Side-chain replacements in a nanobody directed at a cupredoxin domain

The target was a cupredoxin domain-containing protein from Alphaproteobacteria.

Target sequence: MAFGVCAAWAADTVTVSQSRRVFDPPQIDIVRGTTVRFVNDDGRLLHQVYTSSPTFSFDSGEQKPGATVEARFDKPGTFTVLCGIHPKMRLSVTVR

Starting nanobody, numbered sequentially along the chain: QVQLQESGGGLVQPGGSLRLSCTASESISRAYYIGWYRQISGKERELVARIYRKTGFTDYSDSVKGRFTITRDNTKNTVYLQMNSLKRGDTAVYYCNALIVEDDIPNDIWGQGTQVTVSS

In silico complex, binder last:
């Protein structure tokens, strides 16, 4: 059993689905450097993912059905991710 | 139904500037986004610039970044395209476009177009 290199590092990717006008899951806890993959799984609906904060902002613009948008979260904190079309859609992202 | 009217097109020398205006018959705050497409002769209509209602995010084609600026005046129901450092390749018919999303049904609204010609 070789225990030579334990470089247990990973650039994690976490997937969040947009379906039925909700983010699923509606909250995630991630480490700095994690990429979040947003998938519009909502059939025929347009979506848009964005966050705006003093330390990190991101806006996908129009997100067509089936489209995937990725965002890397490099700053610690809690970020609210919203949809620019559906005002009740909210995802909480906690970055350690 | 929302109607869009473009103005400001014309003839300009390379390196020159021009400002297009698009006035809506109703409040432009109803549009999910509003902006500009252009059709270069013999080519498909292509995005130039658009601005999103809720976030104010602006989306530019790579060919115009740094030279064109889209702005919005809600009190005048008008969107402007400031075009600087114009090139011969910017010659096209410029169309105002708005996307209105009601009950999750998108509806594209188009103006009639305004000709921009860059020629010396």
């Amino acid at each position: 059993m070789a225990f030579g290199v334990c470089a247990a590092w990973a650039a994690d990717t976490v997937t969040v689905s947009q379906s039925r006008r909700v983010f699923d899951p509606p909250q995630i806890d991630i480490v700095r450097g994690t990429t979040v993959r947003f998938v519009n799984d909502d059939g025929r609906l347009l979506h848009q993912v964005y966050t705006s904060s003093p330390t990190f902002s991101f806006d996908s613009g129009e997100q067509k059905p089936g489209a995937t948008v990725e965002a890397r979260f490099d700053k610690p904190g809690t970020f609210t991710v919203l949809c620019g079309i559906h005002p009740k859609m909210r995802l909480s992202v906690t970055v350690r | 139904q929302v109607q869009l009217q473009e103005s400001g097109g014309g003839l300009v020398q390379p390196g020159g500037s021009l400002r297009l205006s698009c006035t809506a018959s109703e409040s432009i705050s109803r549009a999910y986004y509003i902006g500009w497409y252009r059709q270069i002769s013999g080519k498909e209509r292509e995005l130039v610039a658009r601005i999103y209602r809720k976030t104010g995010f602006t989306d530019y084609s790579d060919s115009v970044k740094g030279r064109f600026t889209i702005t919005r005046d809600n009190t005048k129901n008008t969107v402007y395209l400031q075009m600087n450092s114009l090139k011969r390749g910017d010659t096209a018919v410029y169309y105002c476009n708005a996307l209105i999303v009601e009950d999750d049904i998108p509806n594209d609204i188009w103006g009639q177009g305004t000709q921009v010609t860059v020629s010396s």

All structures and effects on binding were computed rather than measured.

The first design, Lys54→Ala, was predicted to diminish binding sharply. In CDR2 of the nanobody, Lys54 had rested against target Gly84, and without it no reliable complex was obtained. Alanine was probably too short to reach that loop. The starting nanobody remained the parent sequence, which changed only when a design improved on it.

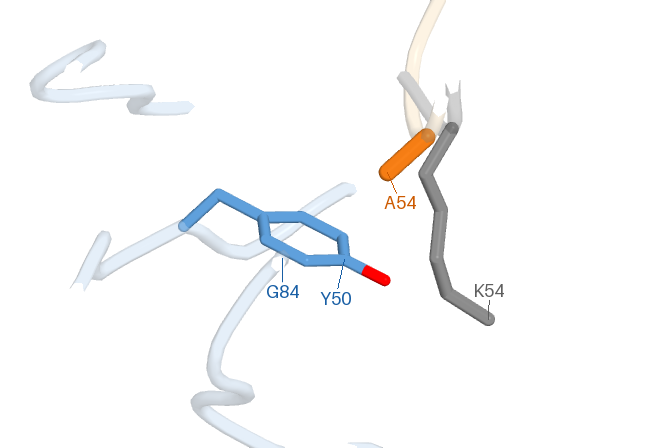
Lys54→Ala overlaid on the parent pose, with the old side chain gray, the new one orange and target Tyr50 and Gly84 blue. The close-ups each come from a single predicted structure, whose polar contacts are dashed; the text goes by what most predictions agree on, which may be fewer bonds.

Val101→Ile, in CDR3, was predicted to boost binding. Valine had only grazed target Leu46, whereas isoleucine packed against target Ile85. The extra carbon plausibly brought two hydrophobic surfaces together, and the replacement entered the parent sequence.

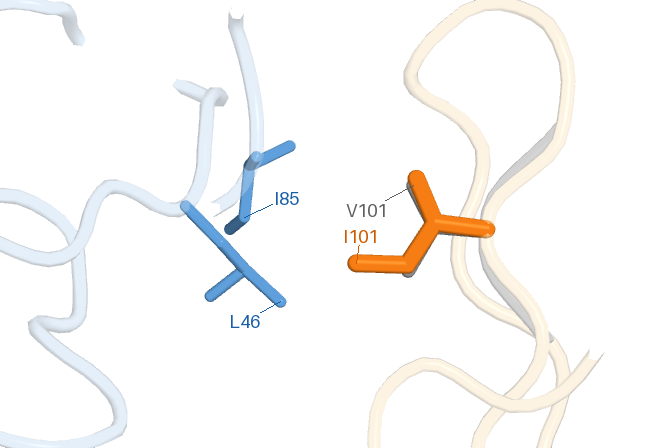
Val101→Ile beside target Leu46 and Ile85.

Tyr52→Asn + Phe57→His + Ile101→Leu was predicted to diminish binding greatly. The two CDR2 rings had together covered target Asp59, Gly61 and Glu62, while Ile101 had met target Ile85. Smaller, more polar residues in CDR2 may have covered this surface poorly, but the design could not be placed with confidence, and no single replacement could be blamed.

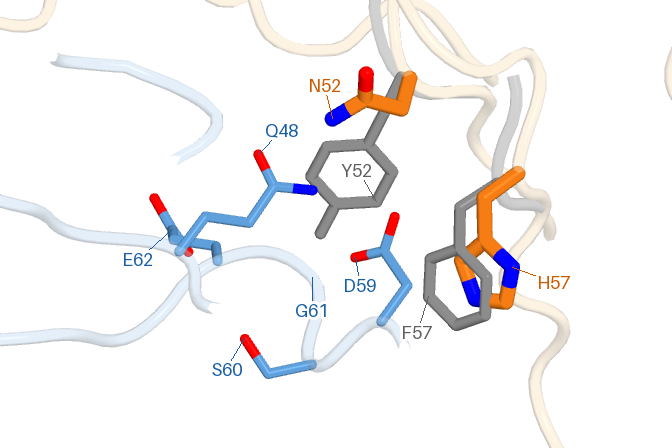
Tyr52→Asn + Phe57→His overlaid on the parent pose near target Asp59, Gly61 and Glu62.

On its own, Tyr52→Phe was predicted to diminish binding severely. Tyr52 had lain against target Gly61 and Glu62 and hydrogen-bonded to the latter's backbone. Phenylalanine lacks only the hydroxyl, yet it gave no dependable pose, suggesting that this bond helped to anchor CDR2.

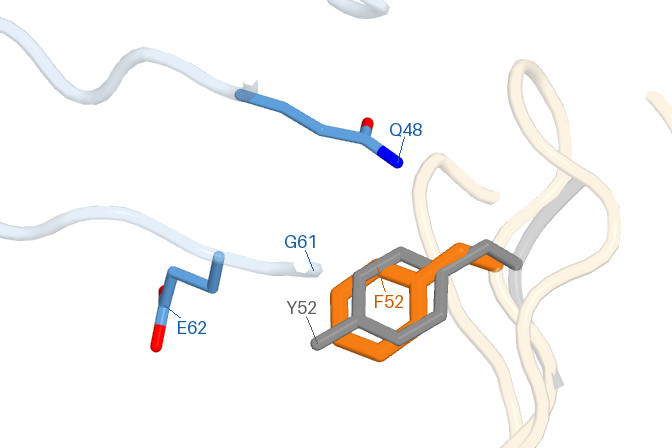
Tyr52→Phe overlaid on the parent pose near target Gln48, Gly61 and Glu62.

Phe57→Arg brought a predicted boost in binding and was carried forward. Arginine preserved the packing against target Asp59 and Gly61 and added a hydrogen bond to the Asp59 backbone; its positive charge may also have suited this acidic stretch. Elsewhere, binder Thr55 gained a hydrogen bond to target Gln48, while binder Lys54 ceased to pack against target Gly84.

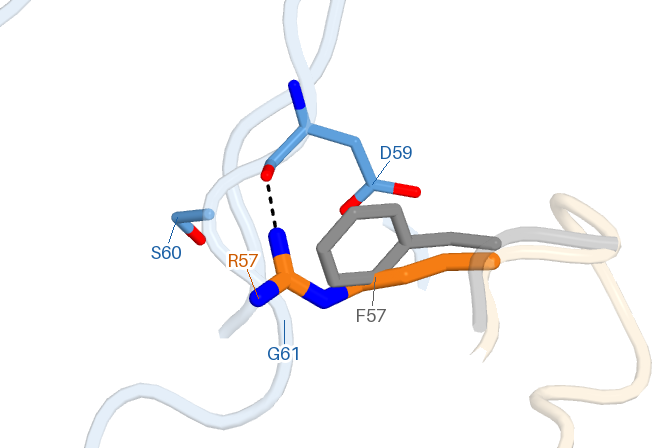
Phe57→Arg beside target Asp59, Ser60 and Gly61.

In CDR3, Asp104→Val was predicted to diminish binding substantially. Aspartate had formed a salt bridge with target Arg21 and a hydrogen bond with target His86 while touching target Leu45. Valine kept only the Leu45 contact, so the value of this position appeared to lie in the carboxylate.

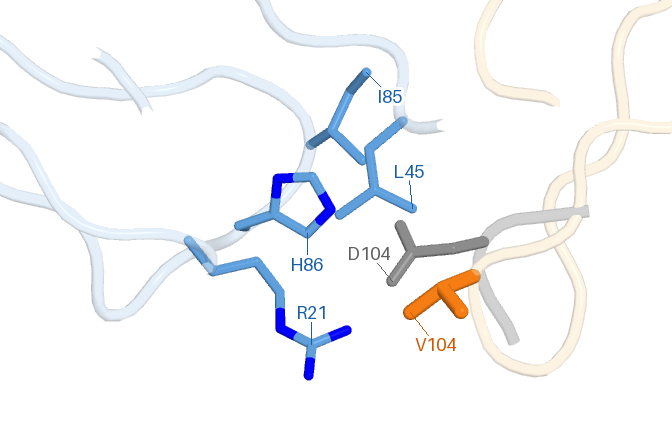
Asp104→Val beside target Arg21, Leu45 and His86.

With Arg50→Asn + Tyr52→Val + Ile101→Phe, binding was predicted to diminish steeply. In the parent sequence, Arg50 of CDR2 had brushed target Glu62, Tyr52 had bonded to that residue's backbone, and Ile101 had contacted target Ile85. No credible complex emerged. Losing the tyrosine hydroxyl may have been enough, although the effects were not separated.

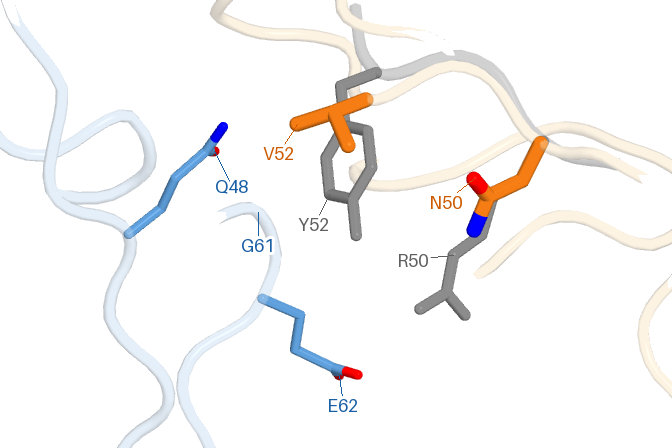
Arg50→Asn + Tyr52→Val overlaid on the parent pose near target Gln48, Gly61 and Glu62.

Asn107→Thr was predicted to leave binding essentially unchanged and was not retained. Neither side chain made a persistent contact with the target from this CDR3 position.

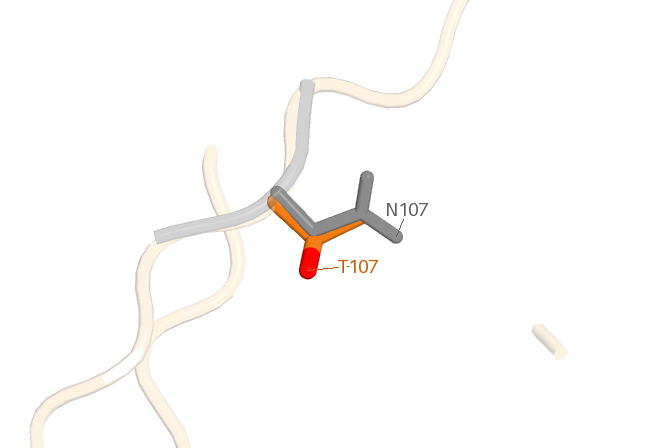
Asn107→Thr, with no target residue close enough to be drawn.

The CDR1 replacement Tyr32→Asn was predicted to diminish binding strongly. Tyrosine had packed against target Gln48, Glu62 and Ile85 and hydrogen-bonded to Gln48. Asparagine kept that bond and the Ile85 contact, and added a bond to the target Gly84 backbone, but gave up the other packing. Binder Thr55 also lost its bond to Gln48, and binder Pro106 its contact with target Leu46. Hydrogen bonding apparently could not substitute for the broad ring.

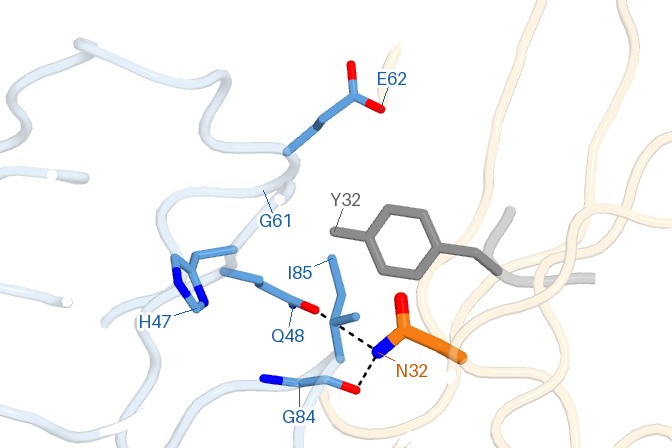
Tyr32→Asn among target Gln48, Glu62, Gly84 and Ile85.

For Tyr32→Asp + Arg57→Tyr + Ile101→Leu, the prediction was greatly diminished binding. The design removed the ring lying against target Gln48, the arginine bonded to target Asp59 and the isoleucine touching target Ile85, and its placement was uncertain. A new carboxylate near target Glu62 may have been repelled, though this was only one possible cause.

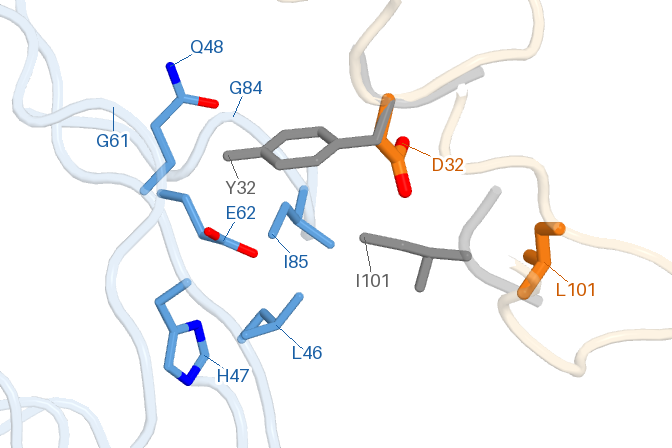
Tyr32→Asp + Ile101→Leu overlaid on the parent pose near target Gln48, Glu62 and Ile85.

Pro106→Asp was predicted to diminish binding sharply. This CDR3 proline had rested on target Leu46, and the aspartate design had no well-defined pose. A charge would be a poor partner for leucine, and removing proline may also have loosened the loop carrying binder Asp104.

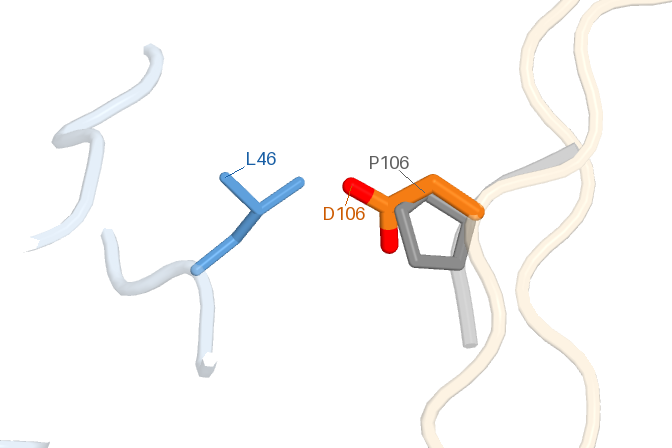
Pro106→Asp overlaid on the parent pose near target Leu46.

Together, Tyr32→Gly + Tyr52→Leu + Arg57→Tyr were predicted to diminish binding severely. The original residues had supplied packing and hydrogen bonds at target Gln48, Glu62 and Asp59, respectively. No trustworthy arrangement was found, consistent with the earlier single replacements at positions 32 and 52; the part played by Tyr57 remained unknown.

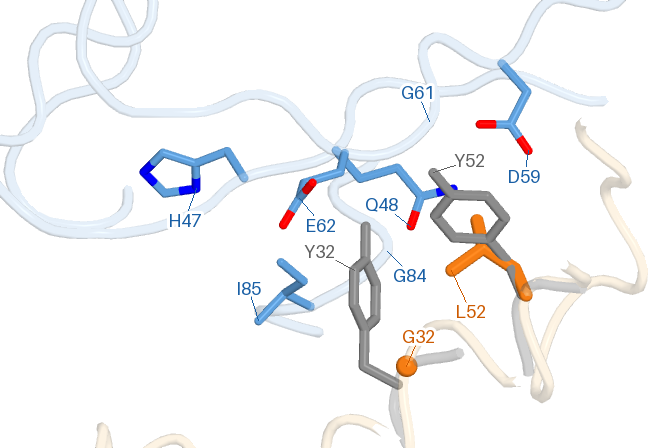
Tyr32→Gly + Tyr52→Leu overlaid on the parent pose near target Gln48, Gly61, Glu62 and Ile85.

The design Tyr33→Gly + Tyr52→His + Asp104→Tyr was predicted to diminish binding by a wide margin. Tyr33 of CDR1 had only skimmed target Glu62, but Tyr52 had bonded to its backbone and Asp104 had paired with target Arg21. The latter two losses were the likelier causes, although the complex was too uncertain to show new contacts.

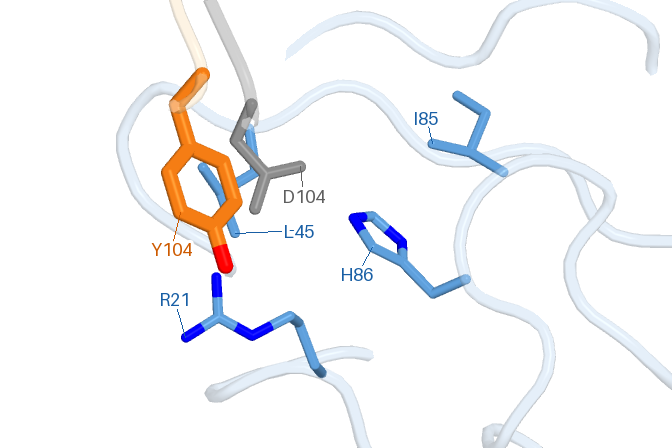
Asp104→Tyr overlaid on the parent pose near target Arg21, Leu45 and His86.

With Tyr32→Ala, binding was predicted to diminish greatly. Alanine lost the ring's contacts and scarcely reached target Gly84 and Ile85. Binder Tyr33, Lys54 and Arg57 gained contacts with target Glu62, Tyr50 and Ser60, respectively, but binder Thr55 lost its bond to target Gln48, and binder Asp104 parted from target Leu45 and His86. The ring therefore seemed to help position the wider interface.

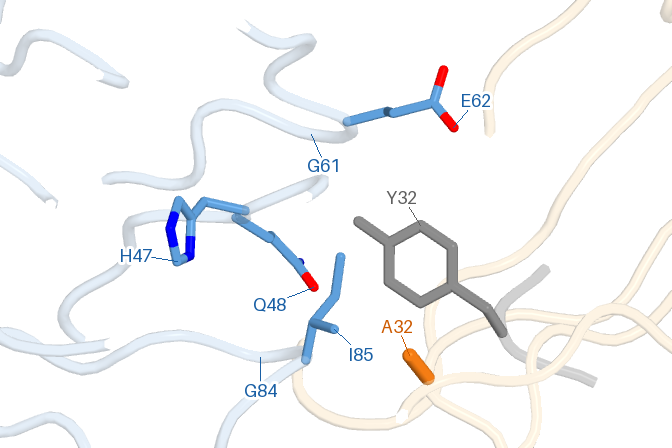
Tyr32→Ala among target Gln48, Glu62, Gly84 and Ile85.

Arg30→Asn + Tyr32→Phe + Lys54→Val was predicted to boost binding and became the parent sequence. Phe32 gave up the hydrogen bond to target Gln48 but kept the ring's packing and extended it to target Leu46. Val54 sat against target Gly84, which lysine had by then only brushed, and binder Arg57 gained a bond to the target Ser60 backbone. Position 30 made no lasting contact before or after. Improved nonpolar packing was a plausible explanation, but no replacement could be credited individually.

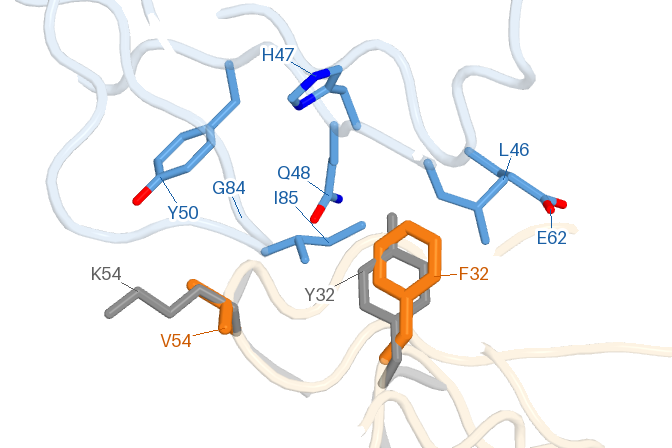
Tyr32→Phe + Lys54→Val among target Leu46, Gln48, Gly84 and Ile85.

For Asn30→Gly, no appreciable change in binding was predicted. Neither residue engaged the target steadily from this CDR1 position, and Asn30 was kept.

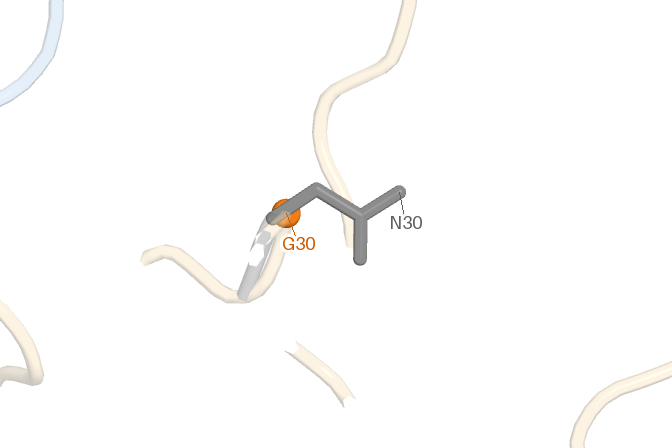
Asn30→Gly, with no target residue near enough to be shown.

Phe32→Arg + Arg57→Tyr + Asp104→His was predicted to diminish binding drastically. The design removed the ring covering target Leu46, Gln48, Glu62 and Ile85, the arginine bonded to the backbone of target Asp59 and Ser60, and the carboxylate paired with target Arg21. Losing that salt bridge probably contributed, but the complex could not be modelled reliably, and the three effects were not separable.

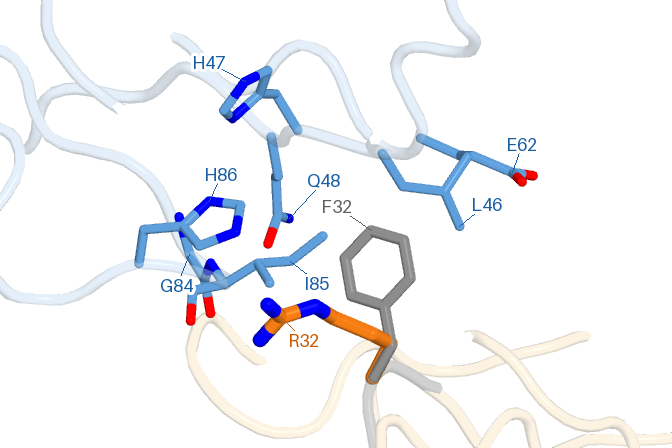
Phe32→Arg overlaid on the parent pose near target Leu46, Gln48, Glu62 and Ile85.

In CDR2, Thr55→His was predicted to diminish binding. Histidine preserved the packing against target Tyr50 and Asp59 and the hydrogen bond to Asp59, but not threonine's bond to target Gln48. The backbone of binder Val54 bonded to Gln48 instead, and binder Arg57 packed against target Ser60, while binder Phe32 lost contact with target Leu46. The compact threonine probably bridged Gln48 and Asp59 more comfortably.

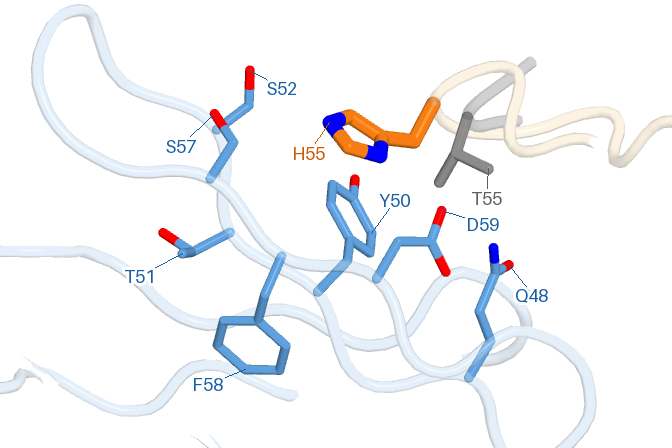
Thr55→His beside target Gln48, Tyr50 and Asp59.

The best design overall carried Arg30→Asn + Tyr32→Phe + Lys54→Val + Phe57→Arg + Val101→Ile. Together these replacements were predicted to boost binding greatly over the starting nanobody, and the interface was modelled with confidence.

Final sequence: QVQLQESGGGLVQPGGSLRLSCTASESISNAFYIGWYRQISGKERELVARIYRVTGRTDYSDSVKGRFTITRDNTKNTVYLQMNSLKRGDTAVYYCNALIIEDDIPNDIWGQGTQVTVSS

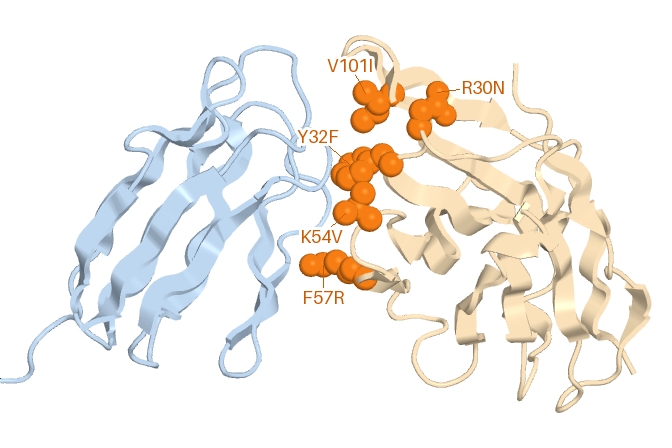
The final complex, with the target pale blue, the nanobody pale orange and the replaced side chains as orange spheres.

Against this target, the predictions favored a binder that combined nonpolar packing with specific polar anchors. The packing came from an aromatic ring at binder position 32 spanning target Gln48, Glu62 and Ile85, isoleucine at 101 against target Ile85, and proline at 106 against target Leu46. Valine at 54 met target Gly84, though it was tested only in combination. The favored anchors were tyrosine at 52, bonded to the target Glu62 backbone; threonine at 55, between target Gln48 and Asp59; arginine at 57, along the backbone of target Asp59 and Ser60; and aspartate at 104, facing target Arg21 and His86. Binder Arg50 also formed a salt bridge with target Glu62 in the final model, but was never varied alone. Binder positions 30 and 107 tolerated the replacements tried. The predictions argued against small side chains at 32, alanine at 54, histidine at 55 and aspartate at 106, and against giving up either the hydroxyl at 52 or the carboxylate at 104.